The target is a PqqD family protein from Mycobacteriaceae, and the binder is a nanobody, each numbered sequentially along the chain shown.

Target: MASMLGSQVVHETIDGETVLINLATGSYYSLEGTAADLWSRLLAGEATADTAATLAAEHNGDAAAIEGTIAAFHQHLFEHGLIIAAPVPMPVSDSADLGTFQAPELHVYTDLREHLLADPVHDVDRETGWPAVAPER

Starting design, the first current lead: EVKLVESGGGLVQPGGSLRLSCAASGSSGRFILMGWYRQTPGKQRDLVADIFMGGVTKYGDSVKGRFTISRDNTKNTVYLQMNSLKPEDTAVYYCYGMMIRLPIYWGQGTQVTVSS

Co-folded model of the target and the binder:
């Protein structure tokens, strides 16, 4: 299995939350619950169909519907450069029965992009507050 | 309440070494990015070094090869080992850290003075 990660992506899972940073784009991301689970299975090399079958049994849902939802999630990861291979396109039905399976979310944050992409050393204080005096607390 | 507390600053001769520490308290989460900035009076602030989750580091050009940033995730602490210090390294050094969905946290700063 070829490496799935984008070349400048760092990630870590802490207490069930996976945080990713794409150092090339300056965006960072959070995955929780379903999304964190799917991320770990993807990195372990689990085939999407196998993941879907397992989750369908666990959640009493339709396996094809869950597989499509996983593929859509993988497409979001790919669009953000977090993985290097586009998933196989699969339709996602609006009426799909997912049982108790909750659709994964990729939370995207760009509020530090300018800091993360700024030229080293020379442009870090163009933003208000670098280094801002921290409030007294 | 999250607080960052720097220590290890002081006066040192050119060519000397110092080790700065920055300990975070008041948080059950982890910082996805910690690092150091420095400011010389009357000048722009410089990024000194960053360390990201997973151990990836970045350094400002003026300190590369002389400074080493590291972290101890079990203590929620970041360190800056500063070797071959020069008078140009004289500044207030600020620790900073970022947690997801929260503003950047800054320490109060620690003075480093490199002088004969």
């Amino acid at each position: 299995m070829a490496s799935m990660l984008g070349s400048q992506v760092v990630h870590e899972t802490i207490d069930g939350e996976t945080v990713l940073i794409n150092l090339a784009t300056g965006s960072y991301y959070s995955l929780e619950g379903t999304a964190a689970d799917l991320w770990s299975r993807l990195l372990a090399g689990e085939a999407t169909a196998d993941t879907a079958a397992t989750l369908a049994a666990e959640h009493n849902g339709d396996a094809a519907a869950i597989e499509g939802t996983i593929a859509a999630f993988h497409q979001h990861l790919f669009e953000h450069g977090l993985i290097i291979a586009a998933p196989v396109p699969m339709p996602v039905s609006d009426s799909a029965d997912l049982g108790t399976f909750q659709a994964p979310e990729l939370h995207v944050y760009t509020d530090l992009r300018e800091h993360l992409l700024a030229d080293p050393v020379h442009d870090v204080d163009r933003e208000t507050g670098w280094p801002a005096v921290a409030p007294e607390r | 309440e999250v607080k960052l507390v720097e220590s290890g600053g002081g006066l040192v001769q050119p060519g000397g070494s110092l080790r700065l520490s920055c300990a975070a308290s008041g948080s059950s989460g982890r910082f996805i990015l910690m690092g150091w900035y420095r400011q010389t009076p009357g000048k722009q602030r410089d990024l000194v070094a960053d360390i990201f989750m997973g151990g990836v580091t970045k350094y400002g050009d003026s300190v590369k090869g002389r400074f080493t940033i590291s972290r101890d995730n079990t203590k929620n602490t970041v360190y800056l080992q500063m070797n071959s210090l020069k008078p140009e390294d004289t500044a207030v050094y600020y620790c900073y850290g970022m947690m997801i969905r929260l503003p950047i946290y800054w320490g109060q700063g620690t003075q480093v003075t490199v002088s004969s």

Nothing here was tested in the laboratory: every structure, and every effect on binding, is a model's prediction.

### L33P + V56L + R101I

Leu33, in the binder's CDR1, only grazes the target's Leu116. Val56, in CDR2, rests against Val10. Arg101, in CDR3, forms salt bridges with Glu17 and Glu32, hydrogen-bonds to Ser30 and Tyr109, and also lies against Tyr109. Would L33P + V56L + R101I be a step backward for this binder?

Result: Yes, binding is predicted to worsen, and the starting design stays the current lead. The model offers no reliable pose, so new contacts can't be read. A likely factor is that isoleucine has no charge with which to answer the two glutamates, though the three changes are not separated.

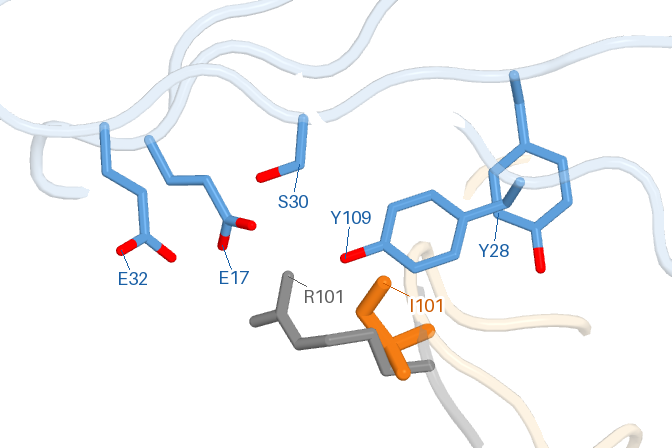
Close-up of R101I laid onto the earlier design's pose, with the old side chain gray, the new one orange, and the target's Glu17, Tyr28, Ser30, Glu32 and Tyr109 blue. Dashes in these pictures mark polar contacts in a single prediction; a bond that most other predictions lack is treated as absent in the text.

### V56K

This design changes CDR2 residue Val56 alone, which touches the target's Val10. Would the binder bind better or worse after V56K?

Result: Worse, according to the prediction, and the lead is unchanged. No dependable pose comes with it. Lysine's charge probably suits an apolar neighbor like Val10 poorly.

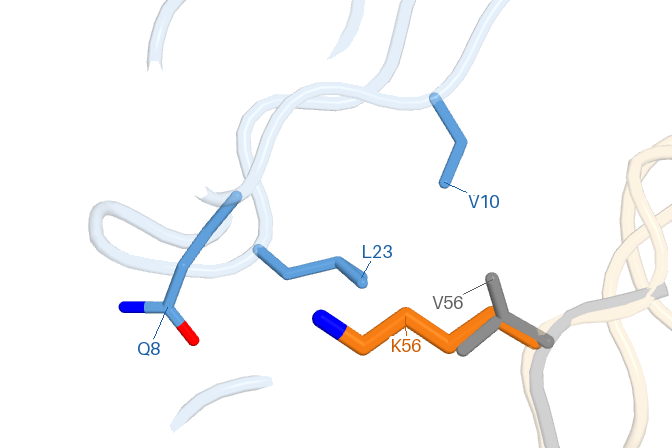
Close-up of V56K laid onto the earlier design's pose, with the target's Gln8, Val10 and Leu23.

### F52L + I104L

Phe52, in CDR2, touches the target's Leu23 and Leu116. Ile104, in CDR3, touches Leu112 and Trp130. Both changes keep the side chains apolar. Is F52L + I104L tolerated without loss of affinity?

Result: No, some affinity is predicted to be lost, and the lead stays. The pose is too uncertain to show why. Leucine lacks phenylalanine's aromatic ring, which may matter here, but the pair can't be split.

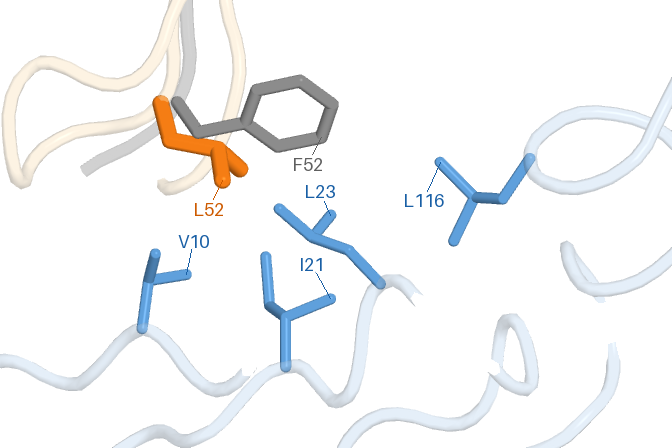
Close-up of F52L laid onto the earlier design's pose, with the target's Val10, Ile21, Leu23 and Leu116.

### V56E + M98L + R101I

Val56 touches the target's Val10, and Met98, in CDR3, touches Tyr28 and Leu112. Arg101 has its salt bridges to Glu17 and Glu32 and its hydrogen bonds to Ser30 and Tyr109. Is the V56E + M98L + R101I variant predicted to be an improvement on the current lead?

Result: No, a step backward is predicted, and the lead holds. Again there is no trustworthy pose. The design removes a positive charge facing two glutamates and puts a negative one beside a valine; either could hurt, and the test doesn't say which does.

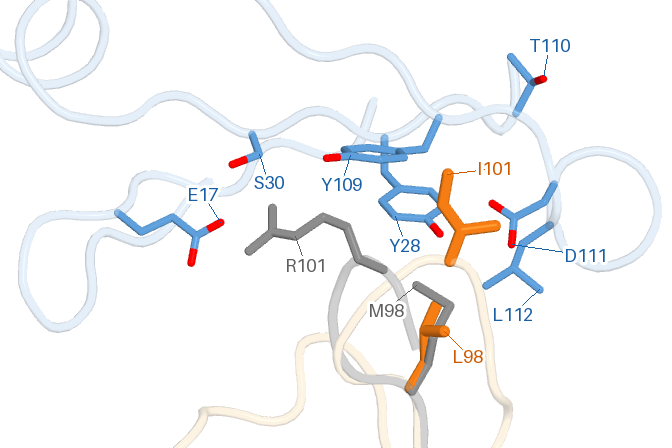
Close-up of M98L and R101I laid onto the earlier design's pose, with the target's Glu17, Tyr28, Ser30, Tyr109, Thr110, Asp111 and Leu112.

### M98H

Met98 is changed alone. In the current lead it sits in CDR3 against the target's Tyr28 and Leu112. Would M98H be a step backward for this binder?

Result: No, a step forward is predicted, and M98H is carried into the new current lead. His98 hydrogen-bonds to Tyr28 while still touching Leu112. The pose shifts, and the binder's Ile32 and Leu33 now reach Leu112 too. Histidine probably helps because it is polar enough to bond with the tyrosine, which methionine's side chain does poorly.

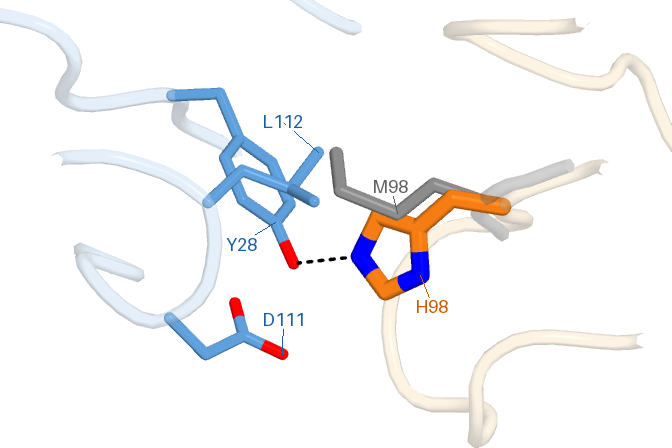
Close-up of M98H, with the target's Tyr28, Asp111 and Leu112.

### L33M + F52L + M53I

In the lead with His98, Leu33 touches the target's Leu112 and His115, and Phe52 touches Leu116. Met53, also in CDR2, touches His11, Glu12, Val19 and Ile21. Would the binder bind better or worse after L33M + F52L + M53I?

Result: Better, by prediction, and all three changes join the lead. Met33 touches His115 and Trp130, Leu52 adds Ile21, and Ile53 adds Leu20. His98 gains a hydrogen bond to Asp111, while Arg30 loses a salt bridge with Glu12 and Lys58 loses a hydrogen bond to the backbone of Leu116. The wider apolar contact may outweigh those losses, but no single change can claim the gain.

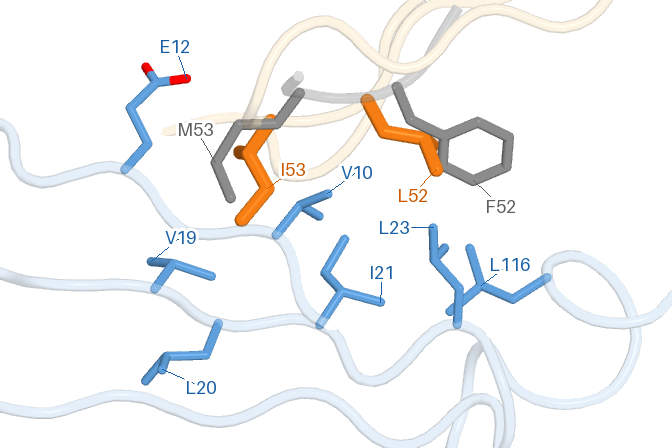
Close-up of F52L and M53I, with the target's Val10, Glu12, Val19, Leu20, Ile21, Leu23 and Leu116.

### G54Q + K58F

Gly54, in CDR2, hydrogen-bonds through its backbone to the target's Glu12. Lys58, also in CDR2, hydrogen-bonds through its side chain to the backbone of His115 and Ala118, and touches Pro120. Is G54Q + K58F tolerated without loss of affinity?

Result: No, a large loss is predicted, and the lead stays. Gln54 touches Val10 instead, and Phe58 merely brushes Leu116. The pose shifts, and Asp50 loses its hydrogen bond to His115. Phenylalanine's side chain cannot hydrogen-bond as lysine's does, a probable part of the cost.

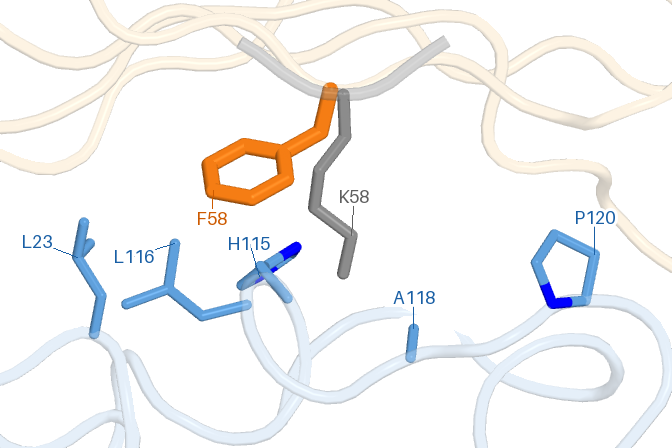
Close-up of K58F, with the target's Leu23, His115, Leu116, Ala118 and Pro120.

### H98M

This design undoes one earlier change. In the current lead, His98 hydrogen-bonds to the target's Asp111 and touches Leu112. Is the H98M variant predicted to be an improvement on the current lead?

Result: No, it is predicted to be a step backward, so His98 stays. Met98 keeps Leu112 but has no hydrogen bond to Asp111. The pose moves, and Met33 and Asp50 both lose their contacts with His115. As this change stands alone, it supports a preference for a polar side chain at 98.

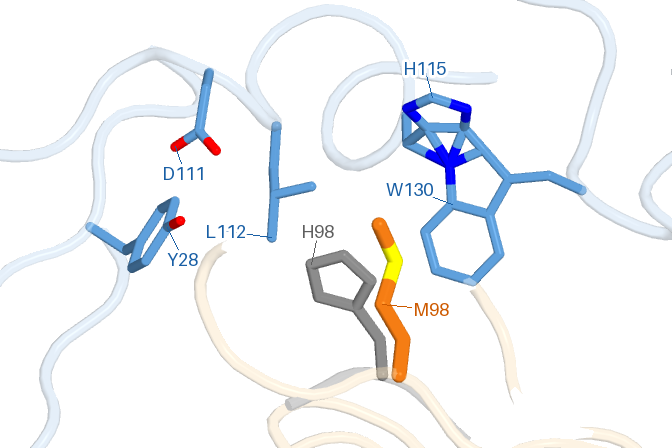
Close-up of H98M, with the target's Tyr28, Asp111, Leu112, His115 and Trp130.

### G54N + V56L + Y96W

Gly54 has its backbone hydrogen bond to the target's Glu12. Val56 touches Val10 and Leu23, and Tyr96, in CDR3, touches Trp130. Would G54N + V56L + Y96W be a step backward for this binder?

Result: Yes, binding is predicted to weaken, and the lead is kept. Asn54 touches Val10 in place of the bond to Glu12, Leu56 grazes Leu23, and Trp96 grazes His115. A few new contacts with Ile14 and Ile21 appear elsewhere. Larger side chains seem to fit less well here, though the three are not told apart.

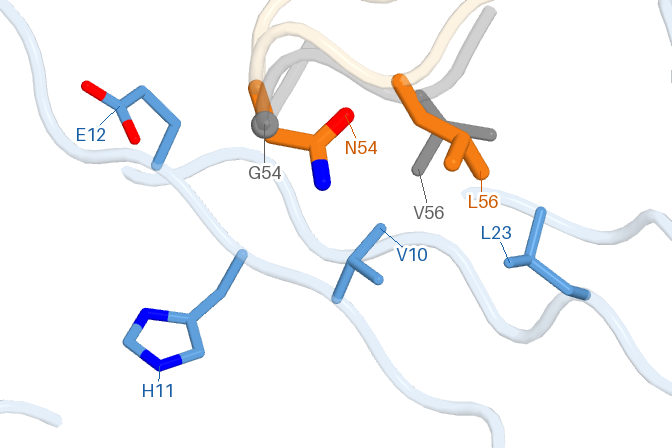
Close-up of G54N and V56L, with the target's Val10, His11, Glu12 and Leu23.

### M33T + I53H

Met33 touches the target's His115 and Trp130. Ile53 touches His11, Glu12, Val19, Leu20 and Ile21. Would the binder bind better or worse after M33T + I53H?

Result: Much worse, the model predicts, and the lead stands. No credible pose emerges. Both changes put polar side chains where apolar ones sat, a likely mismatch with Val19, Leu20 and Ile21 at least.

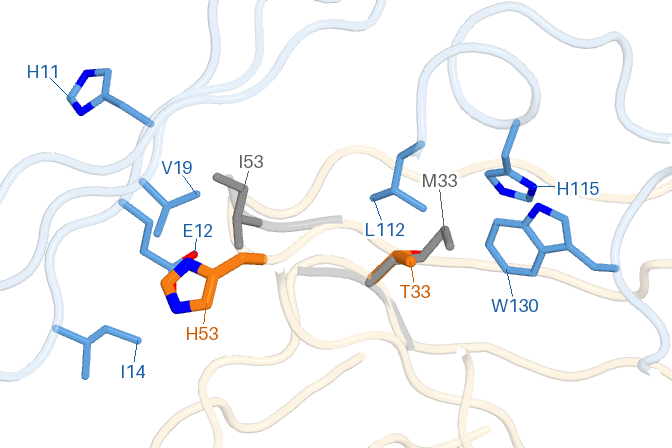
Close-up of M33T and I53H laid onto the earlier design's pose, with the target's His11, Glu12, Ile14, Val19, Leu112, His115 and Trp130.

### G54R + I100G

Gly54 bonds through its backbone to the target's Glu12, and Ile100, in CDR3, touches Tyr28 and Tyr109. Is G54R + I100G tolerated without loss of affinity?

Result: No, affinity is predicted to fall sharply, and the lead is unchanged. The pose can't be relied on. Glycine has no side chain to offer the two tyrosines, which probably contributes; arginine's share is unknown.

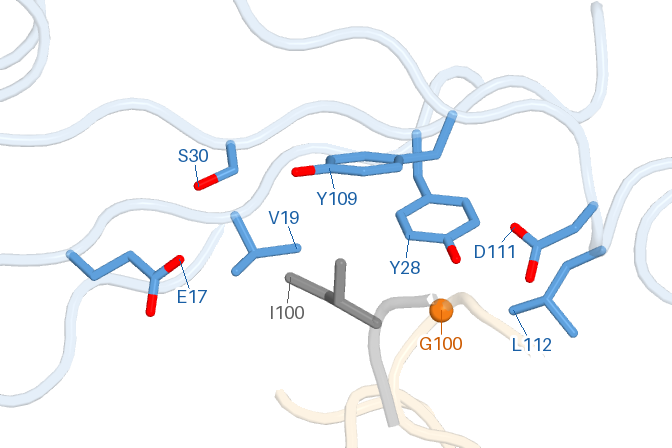
Close-up of I100G laid onto the earlier design's pose, with the target's Glu17, Val19, Tyr28, Ser30, Tyr109, Asp111 and Leu112.

### K58M + I100F

Lys58 hydrogen-bonds to the backbone of the target's His115 and Ala118 and touches Pro120. Ile100 touches Tyr28 and Tyr109. Is the K58M + I100F variant predicted to be an improvement on the current lead?

Result: No, the prediction is a step backward, and the lead remains. Phe100 touches more of the target, adding Glu17 and Ser30, but Met58 only skims Pro120. The lost lysine bonds may outweigh the added contact.

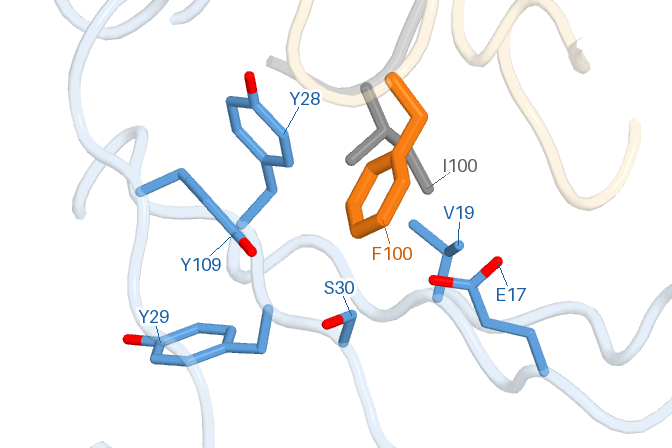
Close-up of I100F, with the old binder laid onto the new pose and the target's Glu17, Val19, Tyr28, Tyr29, Ser30 and Tyr109.

### M33L + H98M + I104T

Met33 touches the target's His115 and Trp130, His98 bonds to Asp111 and touches Leu112, and Ile104 touches Trp130. Would M33L + H98M + I104T be a step backward for this binder?

Result: Yes, weaker binding is predicted, and the lead stays. Leu33 keeps only His115, Met98 keeps only Leu112, and Thr104 touches Pro131 instead. Gly54 also loses its bond to Glu12. Losing histidine's polar group fits the decline, as H98M alone was also predicted to be worse.

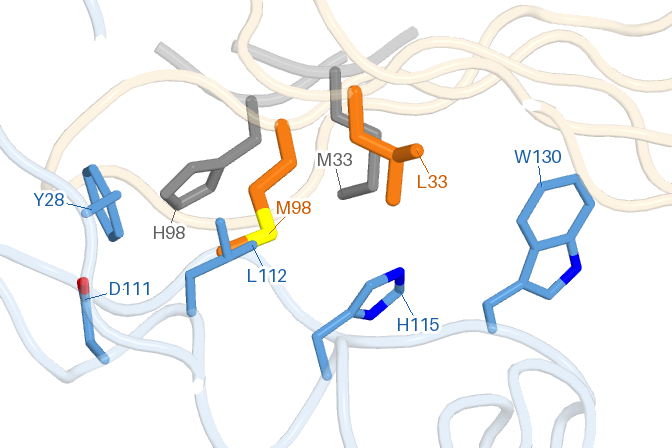
Close-up of M33L and H98M, with the target's Tyr28, Asp111, Leu112, His115 and Trp130.

### I32F + G55D

Ile32, in CDR1, touches the target's Val19, Tyr28 and Leu112. Gly55, in CDR2, has no lasting contact with the target. Would the binder bind better or worse after I32F + G55D?

Result: Better, the model predicts, and both changes enter the lead. Phe32 touches the same three residues, and Asp55 still touches nothing steadily. After a shift in pose, Ile100 gains Val19 and Trp106 gains Ala134, but the hydrogen bonds from Gly54 to Glu12 and from His98 to Asp111 disappear. These contacts don't clearly explain the improvement.

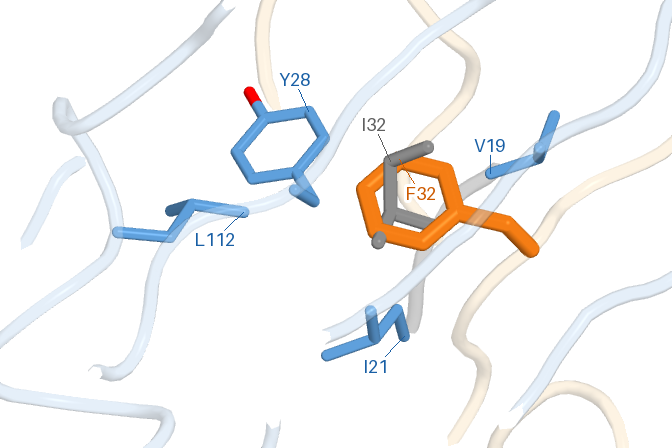
Close-up of I32F, with the target's Val19, Ile21, Tyr28 and Leu112.

### F32V + L102G + I104D

Phe32 touches the target's Val19, Tyr28 and Leu112. In the current lead, neither Leu102 nor Ile104, both in CDR3, has a lasting contact with the target. Is F32V + L102G + I104D tolerated without loss of affinity?

Result: Yes, and affinity is even predicted to improve, so all three changes are carried forward. Val32 touches Ile21 and Tyr28, Gly102 grazes Asp111, and Asp104 touches nothing steadily. Met33 gains Leu112, Arg45 gains Trp130, and Gly54 regains its bond to Glu12. The two CDR3 changes probably cost little because those side chains had no steady contact to lose.

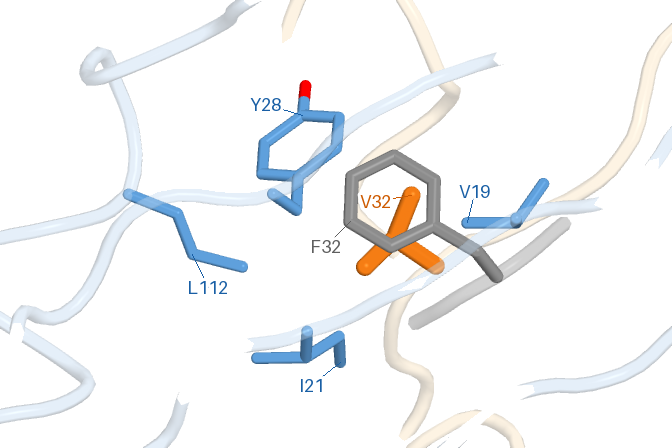
Close-up of F32V, with the target's Val19, Ile21, Tyr28 and Leu112.

### The final design and its lessons

The last lead is the overall best, predicted to be far better than the start, with moderate confidence in its interface. It carries I32V, L33M, F52L, M53I, G55D, M98H, L102G and I104D.

Final design: EVKLVESGGGLVQPGGSLRLSCAASGSSGRFVMMGWYRQTPGKQRDLVADILIGDVTKYGDSVKGRFTISRDNTKNTVYLQMNSLKPEDTAVYYCYGHMIRGPDYWGQGTQVTVSS

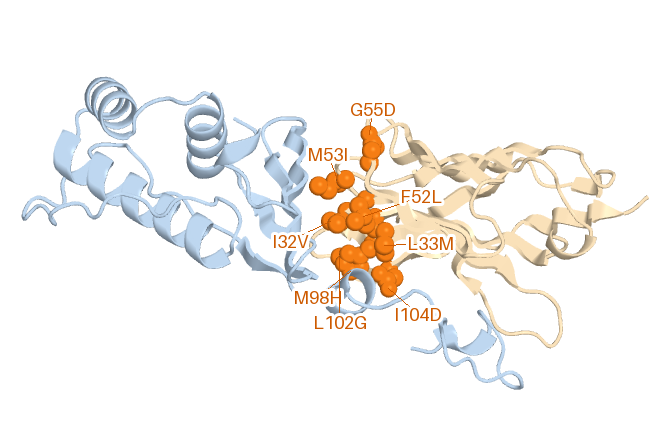
The whole final complex, with the target pale blue, the binder pale orange, and the side chains that differ from the start shown as orange spheres.

The predictions favor an apolar core on the binder. Positions 32, 33, 52, 53, 56 and 100 place Val, Met, Leu, Ile, Val and Ile against target residues such as Val10, Val19, Ile21, Tyr28, Leu112 and Leu116. Lysine at 56 is predicted to hurt on its own. Polar changes at 33 and 53, and glycine at 100, appear only in designs predicted to be much worse, always with a partner. Size matters less clearly: position 32 accepts Phe and then Val, and F52L sits in one losing and one winning design.

Around that core, polar groups need partners. Histidine at 98, near Tyr28 and Asp111, has the firmest support, since single changes in both directions favor it over methionine. Lysine at 58, bonding to the target's backbone, and arginine at 101, near Glu17, Glu32 and Tyr109, look worth keeping, though their replacements were never tried alone. The same doubt covers Gly54: every larger residue there came in a losing design, yet one improved lead lacked its bond to Glu12.

What to avoid, then, is charge against the apolar patch and the loss of polar groups that have partners. Where a side chain has no steady contact, as at 55, 102 and 104 in the later leads, the predictions leave more freedom.